The target is the bacterial UPF0225 protein N792_12805. Its site is made mostly of strands and loops, with aromatic and aliphatic side chains lying among acidic ones.

Target sequence: MPQACPCNPSIAYAACCQPLHEGRFAAASAEALMRSRYSAYVLGLRDYLLATWHPDTRPAALDLDDSPDLRWLGLDVKRHADAGDGSAVVEFVARYKVGSTPAVRLHEVSRFARVDGRWYYLDGEFPV

The binder is a nanobody, starting from this sequence: QVQLQESGGGLVQPGGSLRLSCAASGFIFGINLMRWYRQAPGEEREFVAFIHLVLGTINYADSVKGRFTISRDNGKNTLYLQMNSLKPEDTAVYFCVAIYDDSELSWGQGTQVTVSS

Co-folded model of the target and the binder:
């Protein structure tokens, strides 16, 4: 059975985020980049996350949780707004759980910038 | 409720080092972020560093970049702040903060750091 993409269970990974993760294509939009970064968190692709981070906002370090108890449960993109000037915003809710605890919402409003034709993640706000 | 206990503060000469610890116990599930803040007498609390426990991102205030390192021990639910090249302006009470996914904050009691010749 083909593996579903973590960002969208209706699409095979090979037809969704895998070409981006393998470097065959750049993300065509901020939303596509955001979805590919969510999938990269699910799959533990540290290098992809750092490579798609804007250099000006890249965190000082990235210490991904490799605990087997962490499970990502899905992604729901709420809105995507492209300003047309090389900037964009994507708002989403991801869900995860740790062990047997209740699912937790990760709600982010993320900013993106296009530099030399490529989209990069700038930063995000985590609304309360 | 999570309980946070800072330790490792003390008196140190300029240029010295200290390592602060923040032990988390009690109800720790649902915590997304942990931060270090500091407060000098008569001043407002100042952000020092954070780590996102799920996304793994780490960032620092400009005033401490290159000198301070935040880290964690996944097995012990402990947050660390390694402070090198300390300056008199780093003198403050340092607080550990846990932030839940619903923005509820839990603060430790603080540990005093004094940098003096």

Numbering runs sequentially along each chain, not by an antibody scheme. All structures and binding effects are computed, not measured. Each variant is made from the best design so far and compared with it.

Problem: How is binding changed by arginine in place of Gly30, phenylalanine in place of Val54 and isoleucine in place of Leu55?

Solution: The swaps erode predicted binding. In the binder's CDR2, Val54 rests against target Trp72 and Tyr96, and Leu55 against target Tyr41 and Leu106. New shapes may fit these hydrophobic surfaces poorly, but the variant cannot be placed reliably.

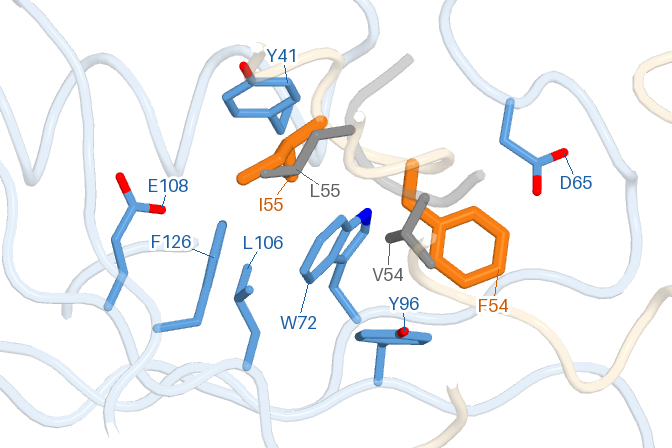
Isoleucine in place of Leu55 and phenylalanine in place of Val54 near target Tyr41, Trp72 and Tyr96, with old side chains gray, new ones orange and target residues blue. In every panel, a dashed line is a polar contact in that particular model; some don't hold up in repeat predictions, and the text doesn't count them.

Problem: Would binding strengthen with threonine in place of Asn32, phenylalanine in place of Leu55 and threonine in place of Ile58?

Solution: No, it is predicted to weaken. Binder Asn32 hydrogen-bonds to target Tyr96, while binder Ile58 pairs its backbone with target Ala60 and Ala61. The swaps may disturb these contacts or crowd position 55, though no dependable structure shows which.

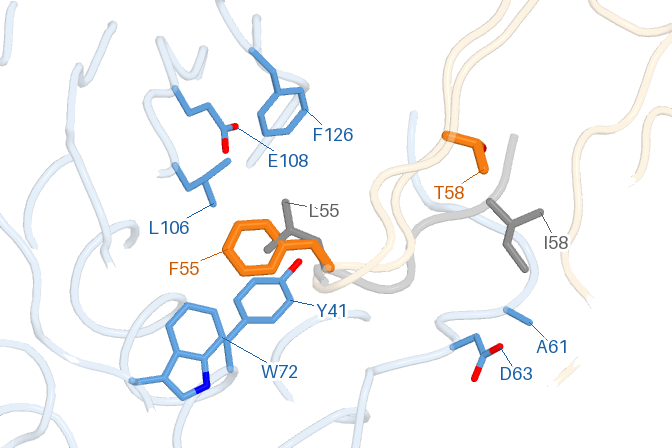
Phenylalanine in place of Leu55 and threonine in place of Ile58, near target Tyr41, Ala61 and Leu106.

Problem: Does arginine in place of Ile51 improve recognition of the target?

Solution: No, predicted recognition is about the same, and the swap is dropped. Ile51 only grazes target Asp63, whereas arginine forms a salt bridge with it and bonds to its backbone. Other polar contacts appear, but binder Asn32 loses its bond to target Tyr96, perhaps offsetting the gains.

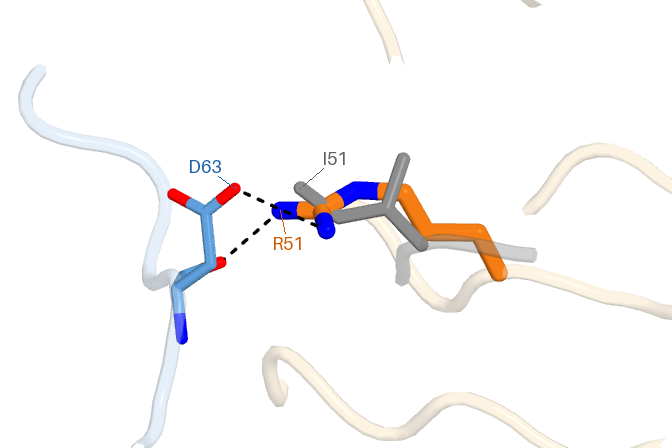
Arginine in place of Ile51, beside target Asp63.

Problem: How is the favourability of binding affected by leucine in place of His52, leucine in place of Ile58 and tyrosine in place of Ser103?

Solution: Computed favourability goes down. The original residues touch target Phe126, Ala61 and Val128, respectively. Losing the histidine ring beside the target's phenylalanine may matter, but the variant's geometry is uncertain.

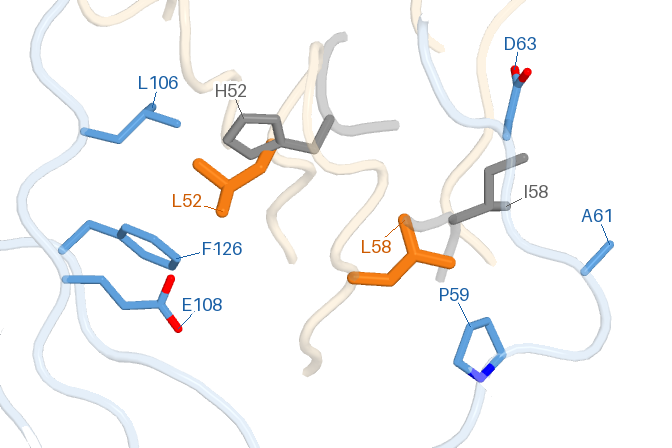
Leucine in place of both His52 and Ile58, near target Ala61, Glu108 and Phe126.

Problem: Would one anticipate poorer binding with threonine in place of Phe29, aspartate in place of Gly56 and leucine in place of Asn59?

Solution: Yes, weaker binding is predicted. Phe29 and Asn59 lie against target Thr101 and Pro59, and binder Gly56 shares a backbone hydrogen bond with target Asp63. An aspartate there could be repelled, although no trustworthy complex confirms this.

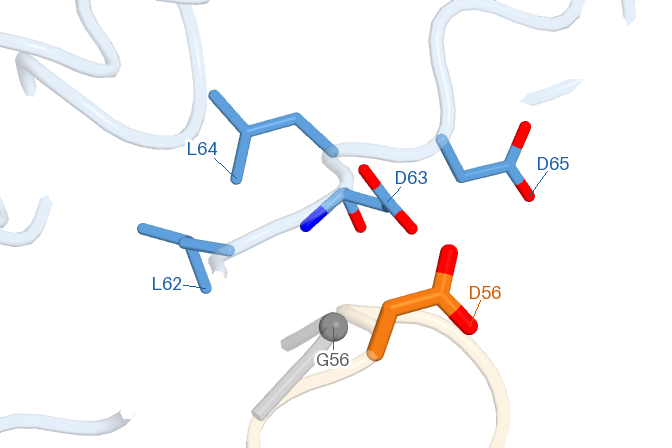
Aspartate in place of Gly56, near target Asp63 and Asp65.

Problem: Does threonine in place of Val54 give better affinity?

Solution: No, predicted affinity is poorer, and the binder's placement becomes unclear. Threonine keeps valine's shape but trades a methyl for a hydroxyl. This lone swap suggests that target Trp72 and Tyr96 prefer a nonpolar neighbour.

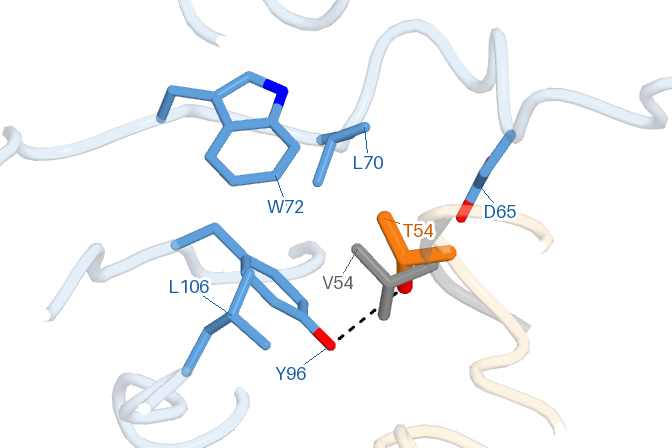
Threonine in place of Val54, near target Leu70, Trp72 and Tyr96.

Problem: How does leucine in place of Ile58 change binding?

Solution: It leaves predicted binding about as is, so isoleucine stays. The binder shifts, and residue 58 trades backbone bonds with target Ala60 and Ala61 for contact with target Pro59. Binder Arg72 releases target Asp63, while binder Thr57 leaves target Trp53 and gains a possibly compensating hydrogen bond to target Tyr121.

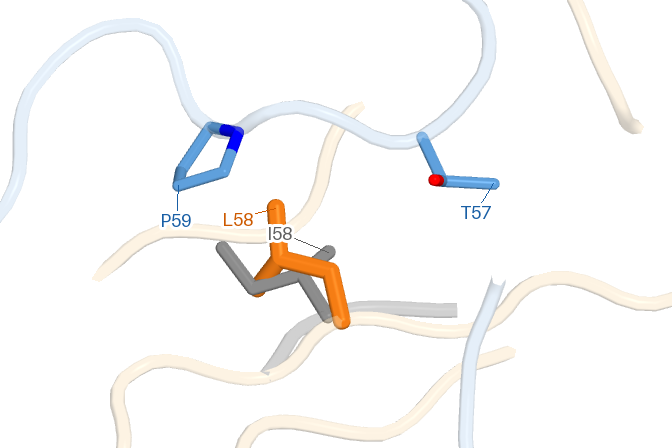
Leucine in place of Ile58 near target Thr57 and Pro59, with the old binder laid onto the new pose.

Problem: Would binding strengthen with leucine in place of Asn32, arginine in place of His52 and isoleucine in place of Val54?

Solution: Yes, it is predicted to strengthen, and all three swaps are kept. Leu32 in CDR1 exchanges the hydrogen bond to target Tyr96 for hydrophobic contact with target Leu106 and Phe126. Binder Arg52 still touches that phenylalanine and adds a salt bridge to target Glu108. The larger Ile54 holds on to target Trp72 and Tyr96 while also reaching Asp65 and Leu70. Any of these could contribute.

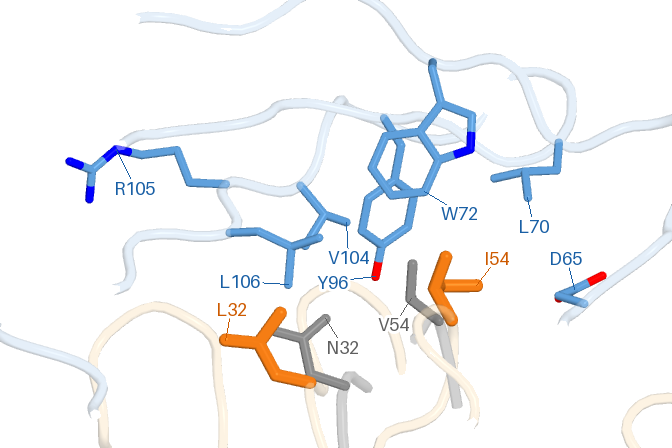
Isoleucine in place of Val54 and leucine in place of Asn32, near target Leu70, Trp72, Tyr96 and Leu106.

Problem: Is recognition improved by tyrosine in place of Phe29, valine in place of Thr57 and arginine in place of Ser103?

Solution: Yes, predicted recognition improves, making this the best design so far. Tyr29 stays against target Thr101. Binder Val57 keeps target Trp53 and Pro59, whose rings may prefer it to polar threonine. In CDR3, Arg103 settles against target Val128, which serine only brushed. Binder Leu33 loses contact with target Phe126, and no swap can be credited alone.

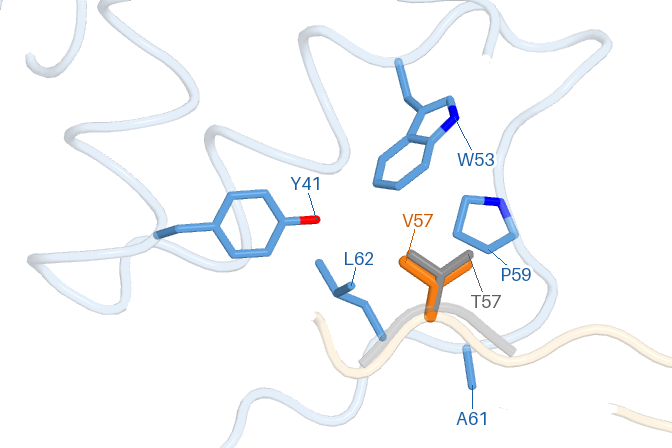
Valine in place of binder Thr57, near target Trp53 and Pro59.

Problem: How does glutamine in place of Asp101 affect the favourability of binding?

Solution: Computed favourability goes up, and glutamine is carried forward. Both versions of this CDR3 residue merely skim target Arg105, so the contacts do not explain the gain.

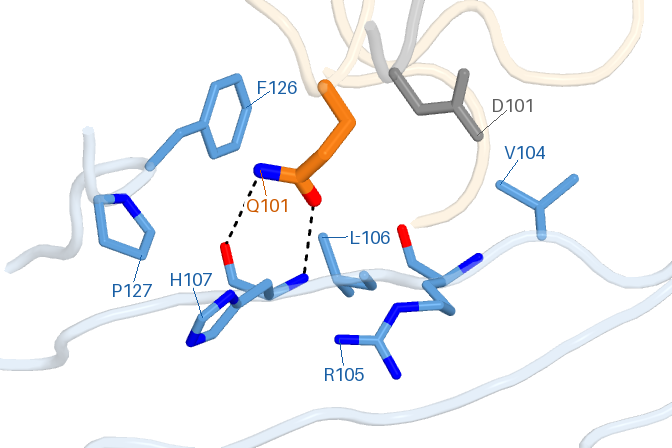
Glutamine in place of Asp101, near target Arg105, His107 and Phe126.

Problem: Would one anticipate poorer binding with leucine in place of Arg52, proline in place of Ile54 and histidine in place of Gly56?

Solution: Yes, far weaker binding is predicted, with no reliable bound arrangement. Leucine cannot form the salt bridge to target Glu108. Proline and the loss of flexible glycine may also distort CDR2 where it meets target Trp72 and Asp63.

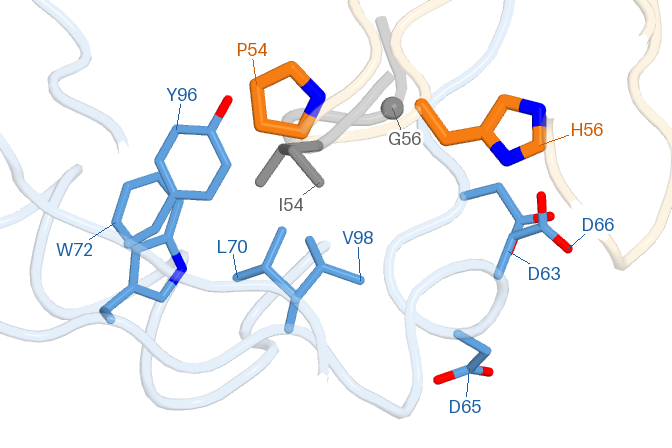
Proline in place of Ile54 and histidine in place of Gly56, near target Asp63, Trp72 and Tyr96.

Problem: Is affinity better with phenylalanine in place of Tyr29, arginine in place of Leu55 and proline in place of Val57?

Solution: No, predicted affinity is much poorer, and the structure is uncertain. Phenylalanine served at position 29 earlier, so suspicion falls on the others. Arginine would bring charge among target Tyr41, Trp72 and Leu106, and proline could strain the backbone pairing on either side of it.

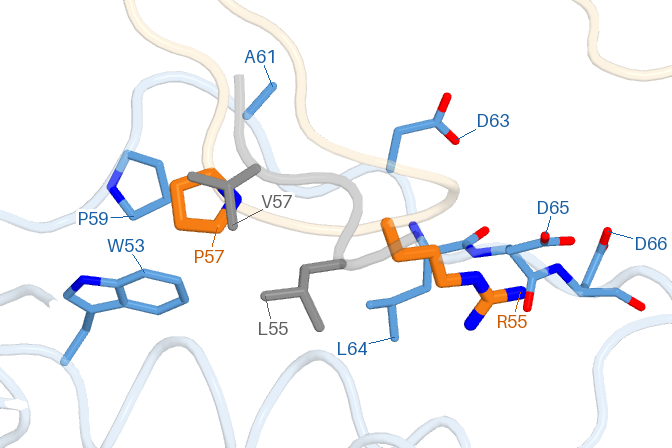
Arginine in place of Leu55 and proline in place of Val57 near target Trp53, Pro59 and Asp63, with the variant laid onto the earlier design's pose.

Problem: How is binding changed by threonine in place of Tyr29, lysine in place of Ile54 and aspartate in place of Gly56?

Solution: The swaps sharply erode predicted binding. No convincing complex emerges, but lysine probably suits target Leu70, Trp72 and Tyr96 poorly, and aspartate may repel target Asp63. The ring that lay against target Thr101 is also gone.

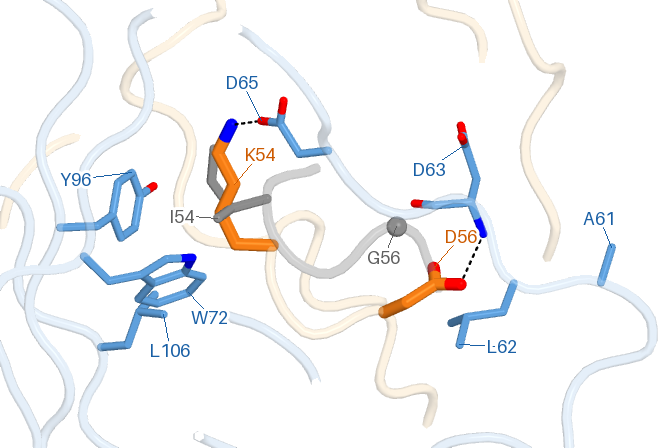
Lysine in place of Ile54 and aspartate in place of Gly56, near target Asp63, Trp72 and Tyr96.

Problem: Would binding strengthen with phenylalanine in place of Tyr29, glutamate in place of Arg52 and tyrosine in place of Leu55?

Solution: No, it is predicted to weaken. Reversing the charge at position 52 removes the salt bridge to target Glu108. Binder Tyr55 hydrogen-bonds to that glutamate, and Phe29 gains target Pro102 and Val104. However, the binder shifts, pulling its Leu32 off target Leu106 and Phe126 and its Ile54 off target Leu70. The losses apparently outweigh the gains.

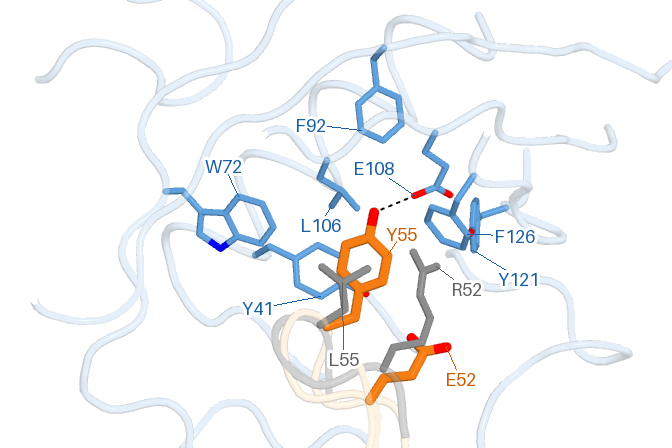
Tyrosine in place of Leu55 and glutamate in place of Arg52, near target Tyr41, Glu108 and Phe126.

Problem: Is recognition improved by methionine in place of Leu32, leucine in place of Ile58 and threonine in place of Asn59?

Solution: No, predicted recognition worsens greatly. Met32 and Leu58 preserve their predecessors' contacts, but Thr59 loses both the contact with target Pro59 and a hydrogen bond to the backbone of target Ala60. That may contribute, though it does not clearly explain so large a drop.

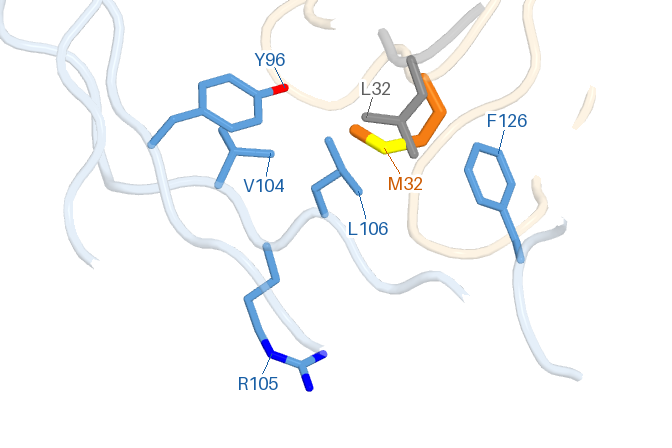
Methionine in place of Leu32, near target Leu106 and Phe126.

Problem: How is the favourability of binding affected by serine in place of Gly30, isoleucine in place of Leu33 and glutamate in place of Leu105?

Solution: Computed favourability goes up, and the swaps are kept. Ile33 in CDR1 meets target Phe126, where leucine had no lasting contact. Binder Ser30 and Glu105 have no consistent target partner, so the added hydrophobic contact is a plausible but unisolated cause.

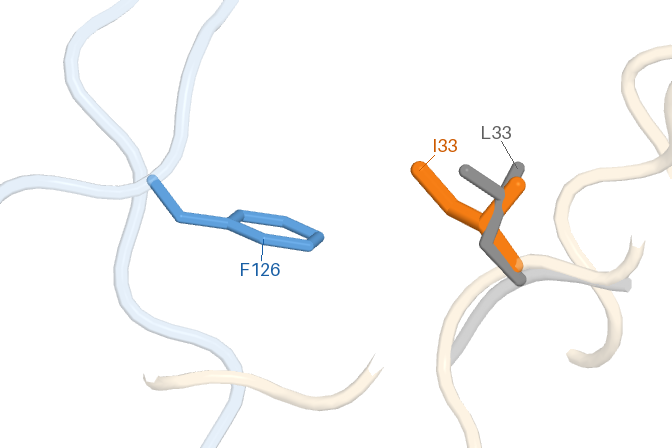
Isoleucine in place of Leu33, beside target Phe126.

This last variant is the best overall, with a confidently modelled interface and far better predicted binding than the start: QVQLQESGGGLVQPGGSLRLSCAASGFIYSILIMRWYRQAPGEEREFVAFIRLILGVINYADSVKGRFTISRDNGKNTLYLQMNSLKPEDTAVYFCVAIYQDREESWGQGTQVTVSS

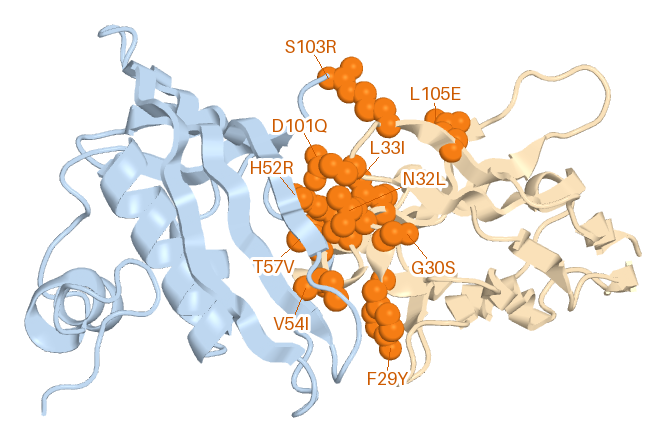
The final complex, with the target pale blue, the binder pale orange and side chains that differ from the start as orange spheres.

The predictions favour a binder anchored through CDR2. They favour aliphatic side chains at Ile54, against target Leu70, Trp72 and Tyr96; at Leu55, against target Tyr41, Trp72 and Leu106; and at Val57, against target Trp53 and Pro59. Binder Arg52 supplies a positive charge for target Glu108, while binder Gly56, Ile58 and Asn59 hydrogen-bond to the target backbone at Ala60, Ala61 and Asp63.

Around this core, the favoured design has aromatic Tyr29 beside target Thr101, hydrophobic Leu32 and Ile33 on target Phe126, neutral Gln101 by target His107, and long Arg103 reaching target Val128. The predictions argue against a polar residue at binder position 54. Less certainly, because those swaps came in groups, they disfavour losing Arg52 or Asn59, replacing Leu55 or Gly56, and putting proline into CDR2.